Minibinder designs against a Bacteroidota DUF3024 protein

The target was a DUF3024 domain-containing protein from Bacteroidota, possibly one domain of a longer chain.

Target sequence: MTEGKTIDFTEAQIKQFVESKRPPVEIRNKVDIGYTYNNNVLEIFEMRPRWNNPSEFIQSPIAKARYVKSKELWKLYWKRASGKWEAYDTETDIKGADQMLKVIGEDKYGCFWG

The starting binder was a helical, 69-residue minibinder: REEAIRKIEEYIDREPDRMNASVVESFRELLNYLRAGDFAAFRDALDILAEFFGPDYQTLRELVRDFLQ

Folding the sequences together gives this model.
């Protein structure tokens, strides 16, 4: 867990990215986007009440990114409908957090956002 | 209408291991609205998803366009 006094630029970039994906404030009670970032692992998830039972709140994984320190590269994953985490195709090395977030946002193959 | 339900189910089952788990779950909750006859809730939820998430929701909206009020 990243402590509040120890902030790296990577988490600041993640926070800015996630904020840009969040719907307008008036929609956030119906669906929102959140993240966790710790131990070099980013998870991004959809948050919303279950629509046919709004007292139940759910979080659904959109994307996972792990920084592999020994290789100095980010590896990306997405969760299949079966529940299995699948590695995202990484033909190109992803070295920076800005590149990692751009790949997630562009979602060229529809793996993250649908 | 059962035809709309069938089209959505066929879309999910077409390539089920290709879709993100969160997307399939959302599609199934939308189907529950159709089965219950709650077409206003179906439209409202689908419009939000199609606007803020990926193009699979726009495809779903096209598949059922004739049933939307």
């Amino acid at each position: 867990m990243t402590e509040g006094k120890t902030i790296d630029f990577t988490e600041a970039q993640i926070k800015q990215f996630v904020e840009s994906k969040r719907p307008p404030v008036e929609i956030r009670n119906k669906v929102d986007i959140g993240y966790t970032y710790n131990n070099n692992v980013l998870e991004i998830f959809e948050m919303r009440p279950r629509w046919n039972n709004p007292s139940e709140f759910i979080q659904s994984p959109i994307a996972k990114a792990r920084y592999v320190k020994s290789k100095e590269l980010w590896k990306l994953y997405w969760k299949r409908a079966s529940g299995k985490w699948e590695a995202y195709d990484t033909e190109t090395d992803i070295k920076g957090a800005d590149q990692m977030l751009k790949v997630i946002g562009e979602d060229k193959y529809g793996c993250f956002w649908g | 209408r059962e035809e709309a339900i069938r089209k959505i189910e066929e879309y999910i089952d077409r390539e089920p291991d290709r879709m993100n788990a969160s997307v399939v779950e959302s599609f199934r909750e939308l189907l529950n609205y159709l089965r219950a006859g709650d077409f206003a809730a179906f439209r409202d939820a689908l419009d939000i998803l199609a606007e803020f998430f990926g193009p699979d929701y726009q495809t779903l909206r096209e598949l059922v366009r004739d049933f939307l009020q």

The site spanned strands bearing target E46, R48, S60 and I62, a helix bearing I27 and K30, and loops including W51, A81 and the C-terminal stretch ending at G114. All structures, gains, losses and ties described here were computed, not measured. Each design changed binder residues in the reference, meaning the best design so far, initially the starting binder.

Design 1. F52Y changed a helix 3 ring that rested on target P23 and P24. Predicted binding was about the same. Tyrosine kept both prolines and also reached target I27, but the added hydroxyl brought no evident benefit.

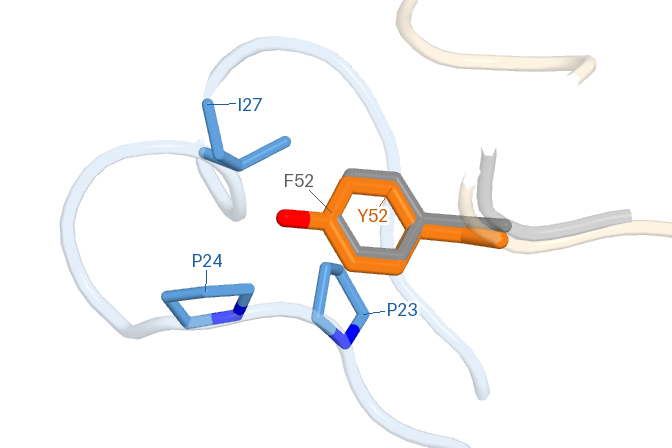
F52Y near target P23, P24 and I27, with the old side chain gray, the new one orange and target residues blue. These views use one predicted model apiece and draw its polar contacts as dashes; the text follows the consensus of the predictions, so the two can differ.

Design 2. A21S changed a helix 2 alanine that lay against target K79 and shared a backbone hydrogen bond with it. The model saw little difference. Serine preserved both interactions, probably because it is small and the bond needs no side chain.

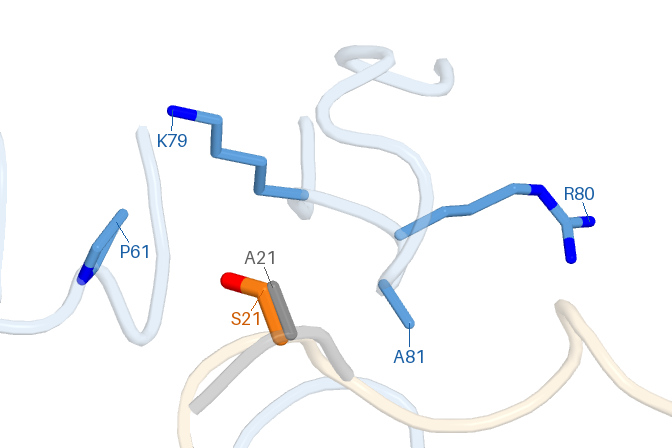
A21S near target K79, R80 and A81.

Design 3. P16I/S22N/E29D spanned helices 1 and 2. P16 had no lasting contact, S22 touched target S60, and E29 paired with target R48 and R50 while contacting W51. The design was predicted to bind better and became the reference. I16 reached target A81, N22 hydrogen-bonded to the backbone of target P61 and F112, and D29 kept its salt bridges but left W51. The new packing and amide bonds may have helped, though no change was tested separately.

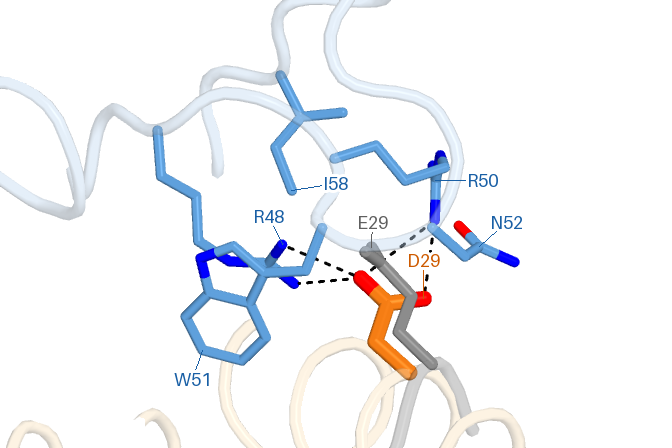
E29D near target R48, R50 and W51.

Design 4. E25D shortened a helix 2 acid that paired with target R50 and hydrogen-bonded to target S60. Predicted binding held level. Aspartate gave up S60 but bridged both target R48 and R50, plausibly an even trade.

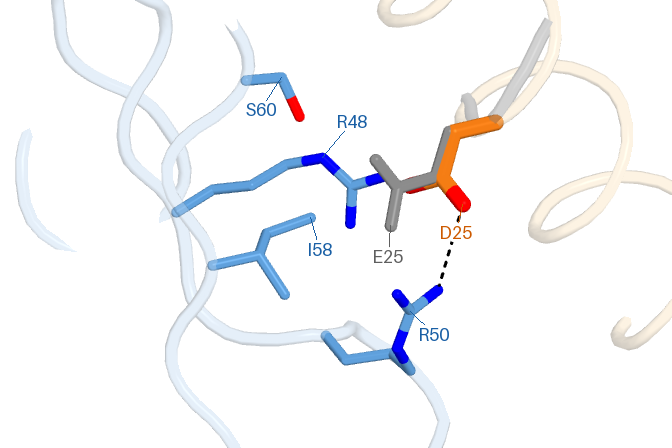
E25D near target R48, R50 and S60.

Design 5. L49I/F53V changed a helix 3 leucine touching target W51 and a loop phenylalanine nestled against target V31, I33, E46 and W113. This was a poorer predicted binder. Neither replacement held a contact, suggesting that these β-branched side chains lacked the reach or shape required.

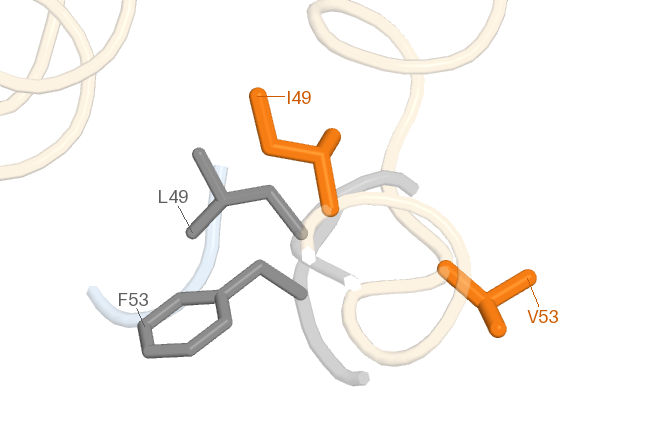
F53V and L49I, with the old binder laid onto the new pose.

Design 6. A45R replaced a helix 3 alanine beside target W51. It was predicted to boost binding and became the reference. Arginine formed a salt bridge with target E46, despite the like charge of target R48 nearby. Binder N22 also switched its hydrogen bonds to target E46 and S60, so the gain may have reflected a wider polar rearrangement.

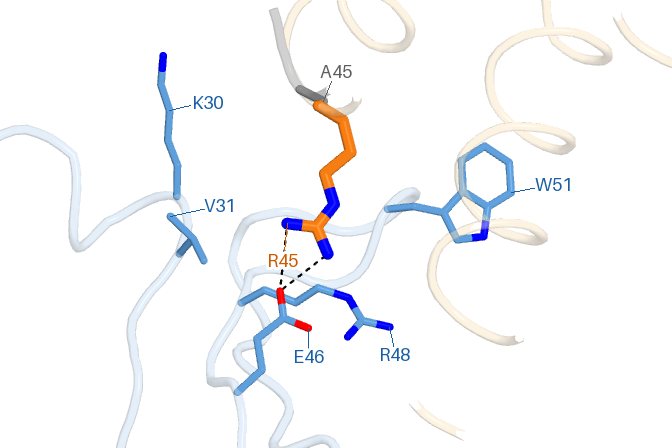
A45R near target E46, R48 and W51.

Design 7. In N20V/N32S/D44E, loop residue N20 had hydrogen-bonded to the backbone of target I62, C111 and F112, N32 had touched target W51, and D44 had paired with target K30. By the model, the design was far less likely to bind. No reliable pose emerged, so its contacts could not be read. Valine cannot make an amide's hydrogen bonds, making N20V a plausible but unproven cause.

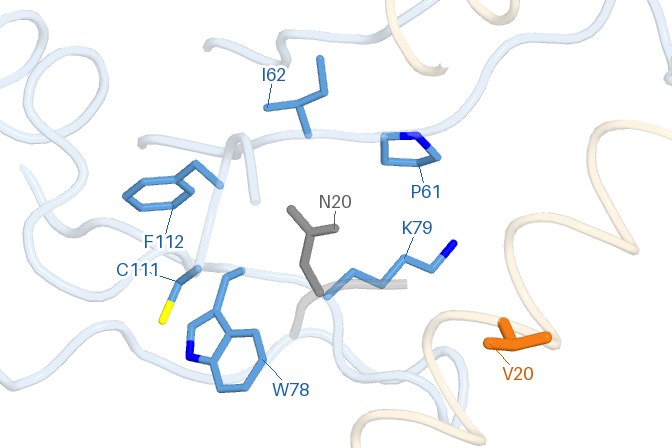
N20V near target I62, C111 and F112, with the variant laid onto the earlier design's pose.

Design 8. A21S was tried on the newer reference, where alanine still packed and bonded with target K79. The two performed alike in silico. Serine lost the packing but kept the backbone bond, which was probably the more important interaction.

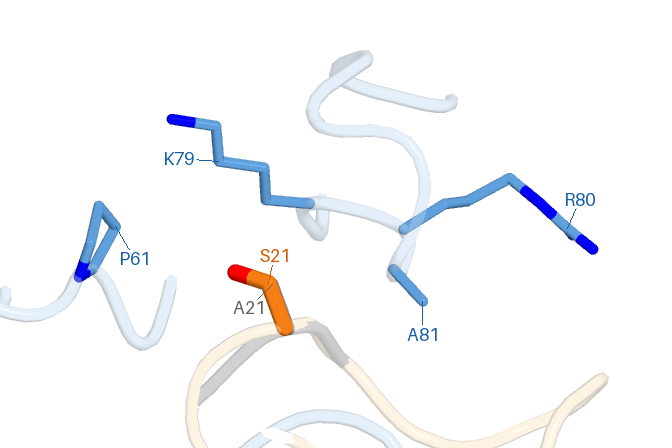
A21S beside target K79, R80 and A81.

Design 9. E25H/R45E changed an acid bound to target R48 and S60, and the arginine paired with target E46. The design was predicted to bind far worse. H25 only grazed its former partners, while E45 paired with target R48, and binder N22 lost its bonds to target E46 and S60. The new salt bridge apparently could not make up for the disrupted network.

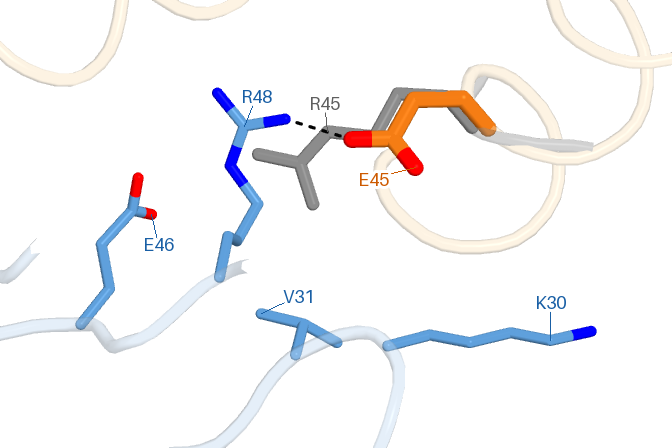
R45E near target K30, E46 and R48.

Design 10. S26V/F52Y changed a helix 2 serine that skimmed target E46 and R48, and the ring on target P23, P24 and I27. It outperformed the reference in silico and replaced it. V26 packed against target R48, Y52 kept only P24, and binder R18 gained a bond to the backbone of target G110. Binder R45 lost its salt bridge but also escaped the nearby like charge. Since F52Y had been neutral earlier, valine covering the arginine's hydrocarbon stem was the likelier contributor, although it was never tested alone.

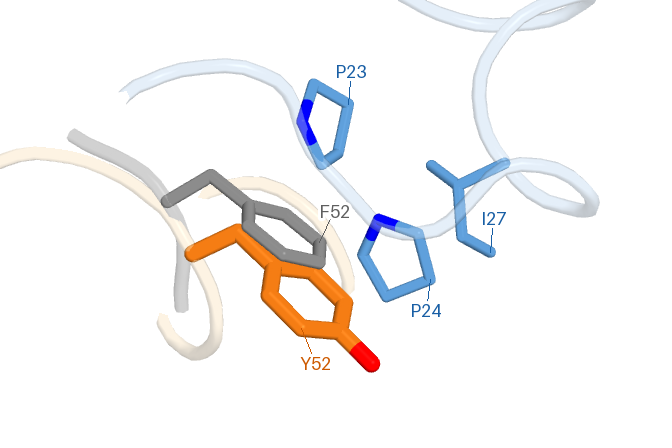
F52Y beside target P23, P24 and I27.

Design 11. A21S/V23N/N32G changed helix 2 residues resting on target K79, G114 and W51, respectively. Together they were predicted to diminish binding. S21 kept its contacts, but N23 and G32 only brushed the target. Lost packing could explain this, as could glycine's tendency to destabilize helices.

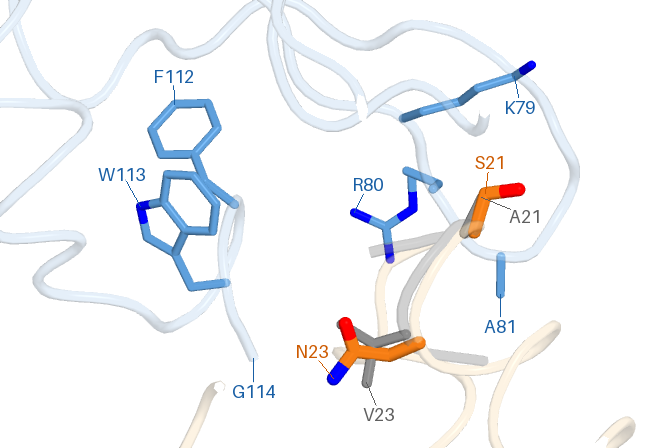
A21S and V23N near target K79, W113 and G114.

Design 12. R18E/D29V/Y33F changed the helix 1 arginine bonded to target G110, the acid paired with target R48, and a helix 2 tyrosine on target W51. The design underperformed in silico. V29 and F33 both packed against W51, but the G110 bond and the salt bridge from position 29 disappeared. Nonpolar contact seemed insufficient to offset these polar losses.

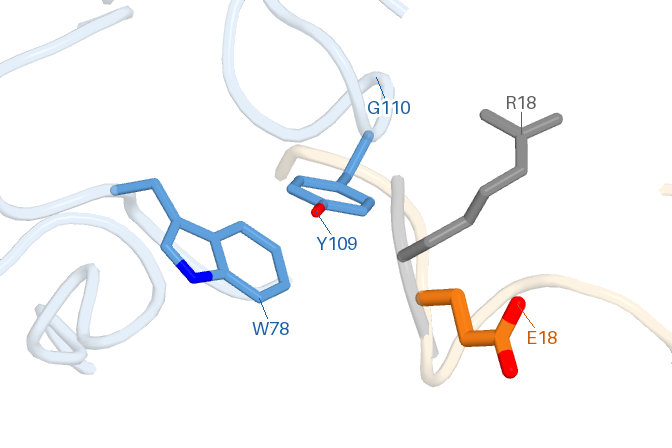
R18E near target W78, Y109 and G110.

Design 13. A21S/V23N changed the residues on target K79 and G114, this time leaving binder N32 intact. It was predicted to bind worse. S21 held its contacts, while N23 hovered along the target's C-terminal stretch without settling. Given the earlier neutrality of A21S, losing valine's nonpolar packing was the likelier cause.

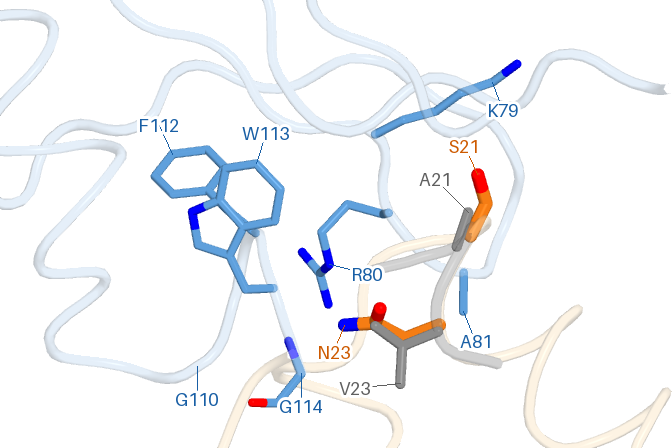
A21S and V23N near target K79, F112 and G114.

Design 14. F53H changed the loop ring lying against target V31 and I33. The model rated it less likely to bind. Histidine hydrogen-bonded to target E46 but gave up the hydrophobic packing. Together with design 5, this suggested that the patch needed both bulk and nonpolar character.

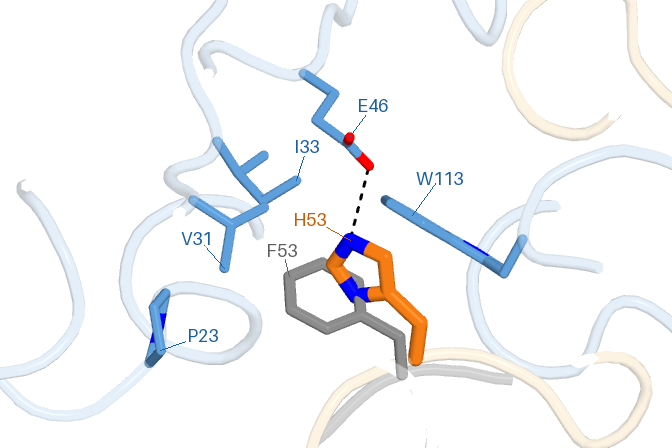
F53H near target V31, I33 and E46.

Design 15. I16L/V26T/Y52N changed residues packed against target A81, R48 and P24, respectively. The result was a poorer predicted binder. L16 still reached A81, whereas T26 and N52 made only glancing contact. The polar replacements probably covered the arginine stem and proline ring less well, though their effects were not separated.

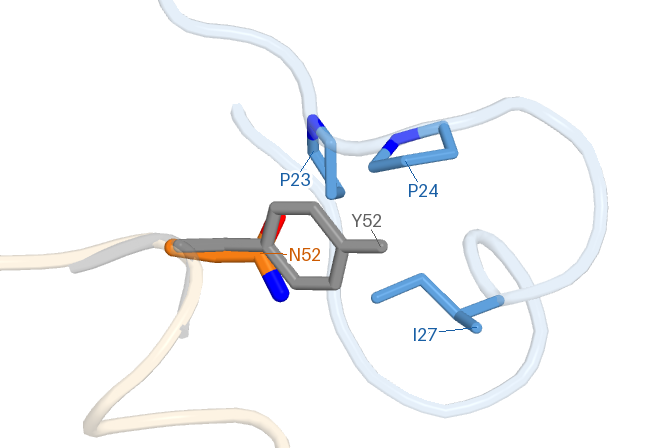
Y52N near target P23, P24 and I27.

Design 16. A21S/G54P changed the alanine on target K79 and a loop glycine in faint contact with target W113 and G114. The pair was predicted to diminish binding. Both positions kept similar contacts, but binder V23 lost target G114. Proline may have distorted the loop, and it lacks the backbone NH that glycine can offer.

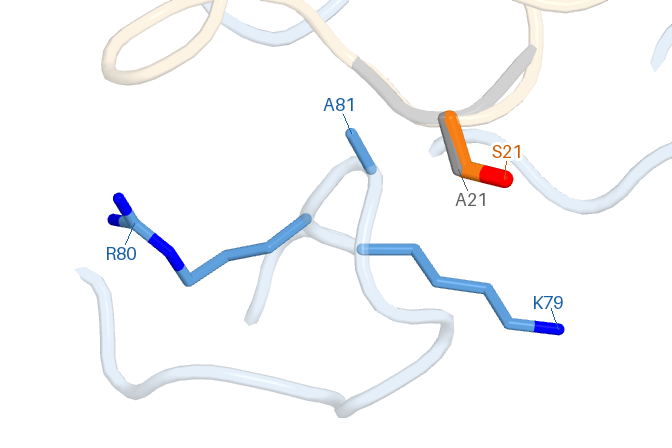
A21S next to target K79, R80 and A81.

Design 17. V23N/D66E changed the valine on target G114 and a helix 4 acid with no persistent contact. The design underperformed in silico. E66 stayed off the interface and N23 again failed to pack, strengthening the suspicion against V23N.

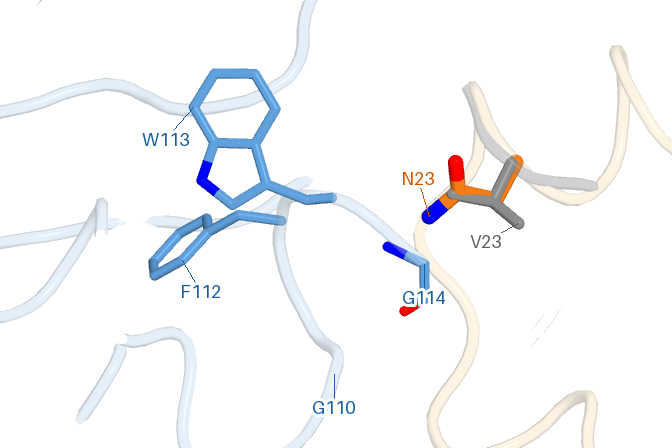
V23N near target F112, W113 and G114.

Design 18. D56F/E62S changed helix 4, where D56 touched target G114 and E62 had no stable partner. It was predicted to bind worse. F56 still touched G114 and S62 remained uninvolved. Binder D17 lost its salt bridge with target R80, and binder R18 its bond to target G110, but the local contacts offered no clear explanation.

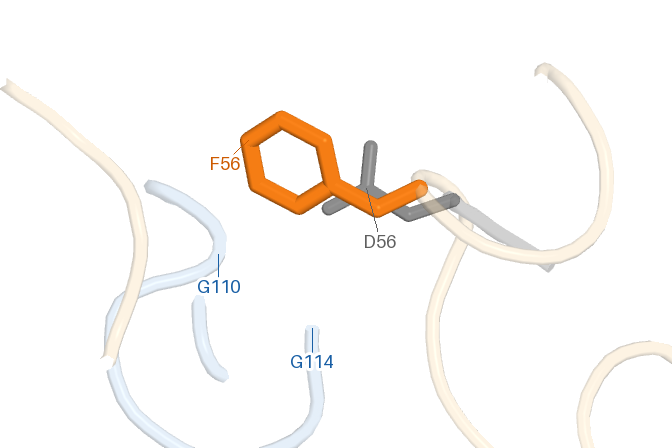
D56F near target G110 and G114.

Design 19. L31A/P55S changed a helix 2 leucine off the interface and a helix 4 proline resting on target G114. Predicted binding was essentially unchanged. A31 made no steady contact, and S55 formed a backbone hydrogen bond with G114, perhaps offsetting the lost packing.

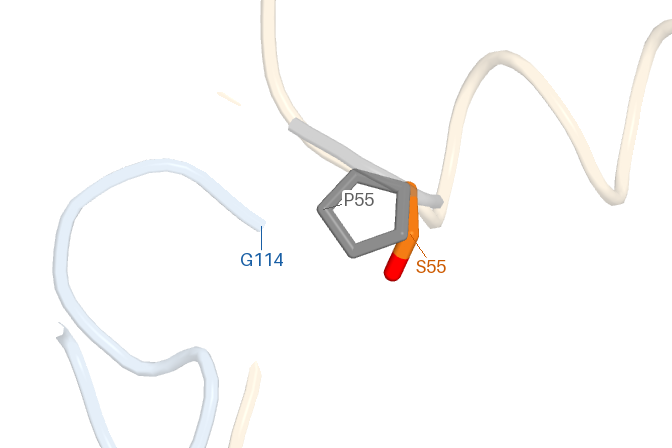
P55S near target G114.

Design 10 was the best overall, carrying P16I/S22N/S26V/E29D/A45R/F52Y. It had a confidently modelled interface and was predicted to bind far better than the starting binder.

Final sequence: REEAIRKIEEYIDREIDRMNANVVEVFRDLLNYLRAGDFAAFRDRLDILAEYFGPDYQTLRELVRDFLQ

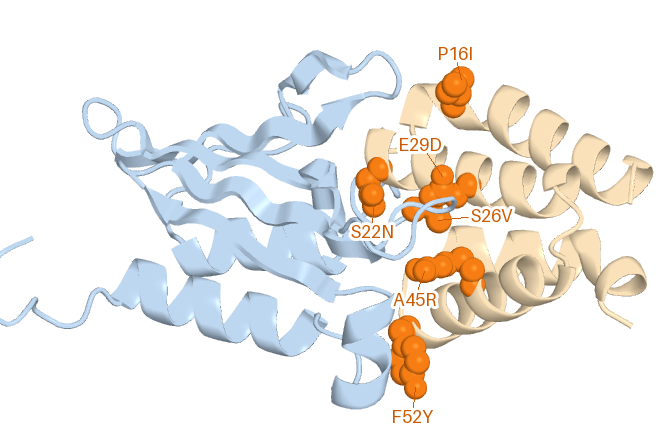
The final complex, with the target pale blue, the binder pale orange and side chains differing from the start as orange spheres.

The predictions favored a polar center with nonpolar packing around it. In that center, binder N20 bonded to the backbone of target I62 and C111, and binder N22 to target E46, R48 and S60. Acids at binder positions 25 and 29 faced target R48, with either length tolerated at 25. Arginine was favored over alanine at binder position 45, where it finally bonded to the backbone of target K30. Binder D17 and R18 added polar links to target R80 and G110.

For packing, the model favored a large nonpolar ring at binder position 53 against target V31 and I33, and either phenylalanine or tyrosine at 52 against target P24. The best design also placed V23 on target G114, V26 on target R48, I16 on target A81, and N32 and Y33 on target W51. Binder position 21 accepted alanine or serine.

The predictions argued most directly against histidine at binder position 53, and repeatedly against asparagine at 23. Evidence from combined changes also discouraged removing the N20 amide, disturbing the charges at 18, 25, 29 and 45, shrinking 53, making 26 and 52 small and polar, or placing proline at 54.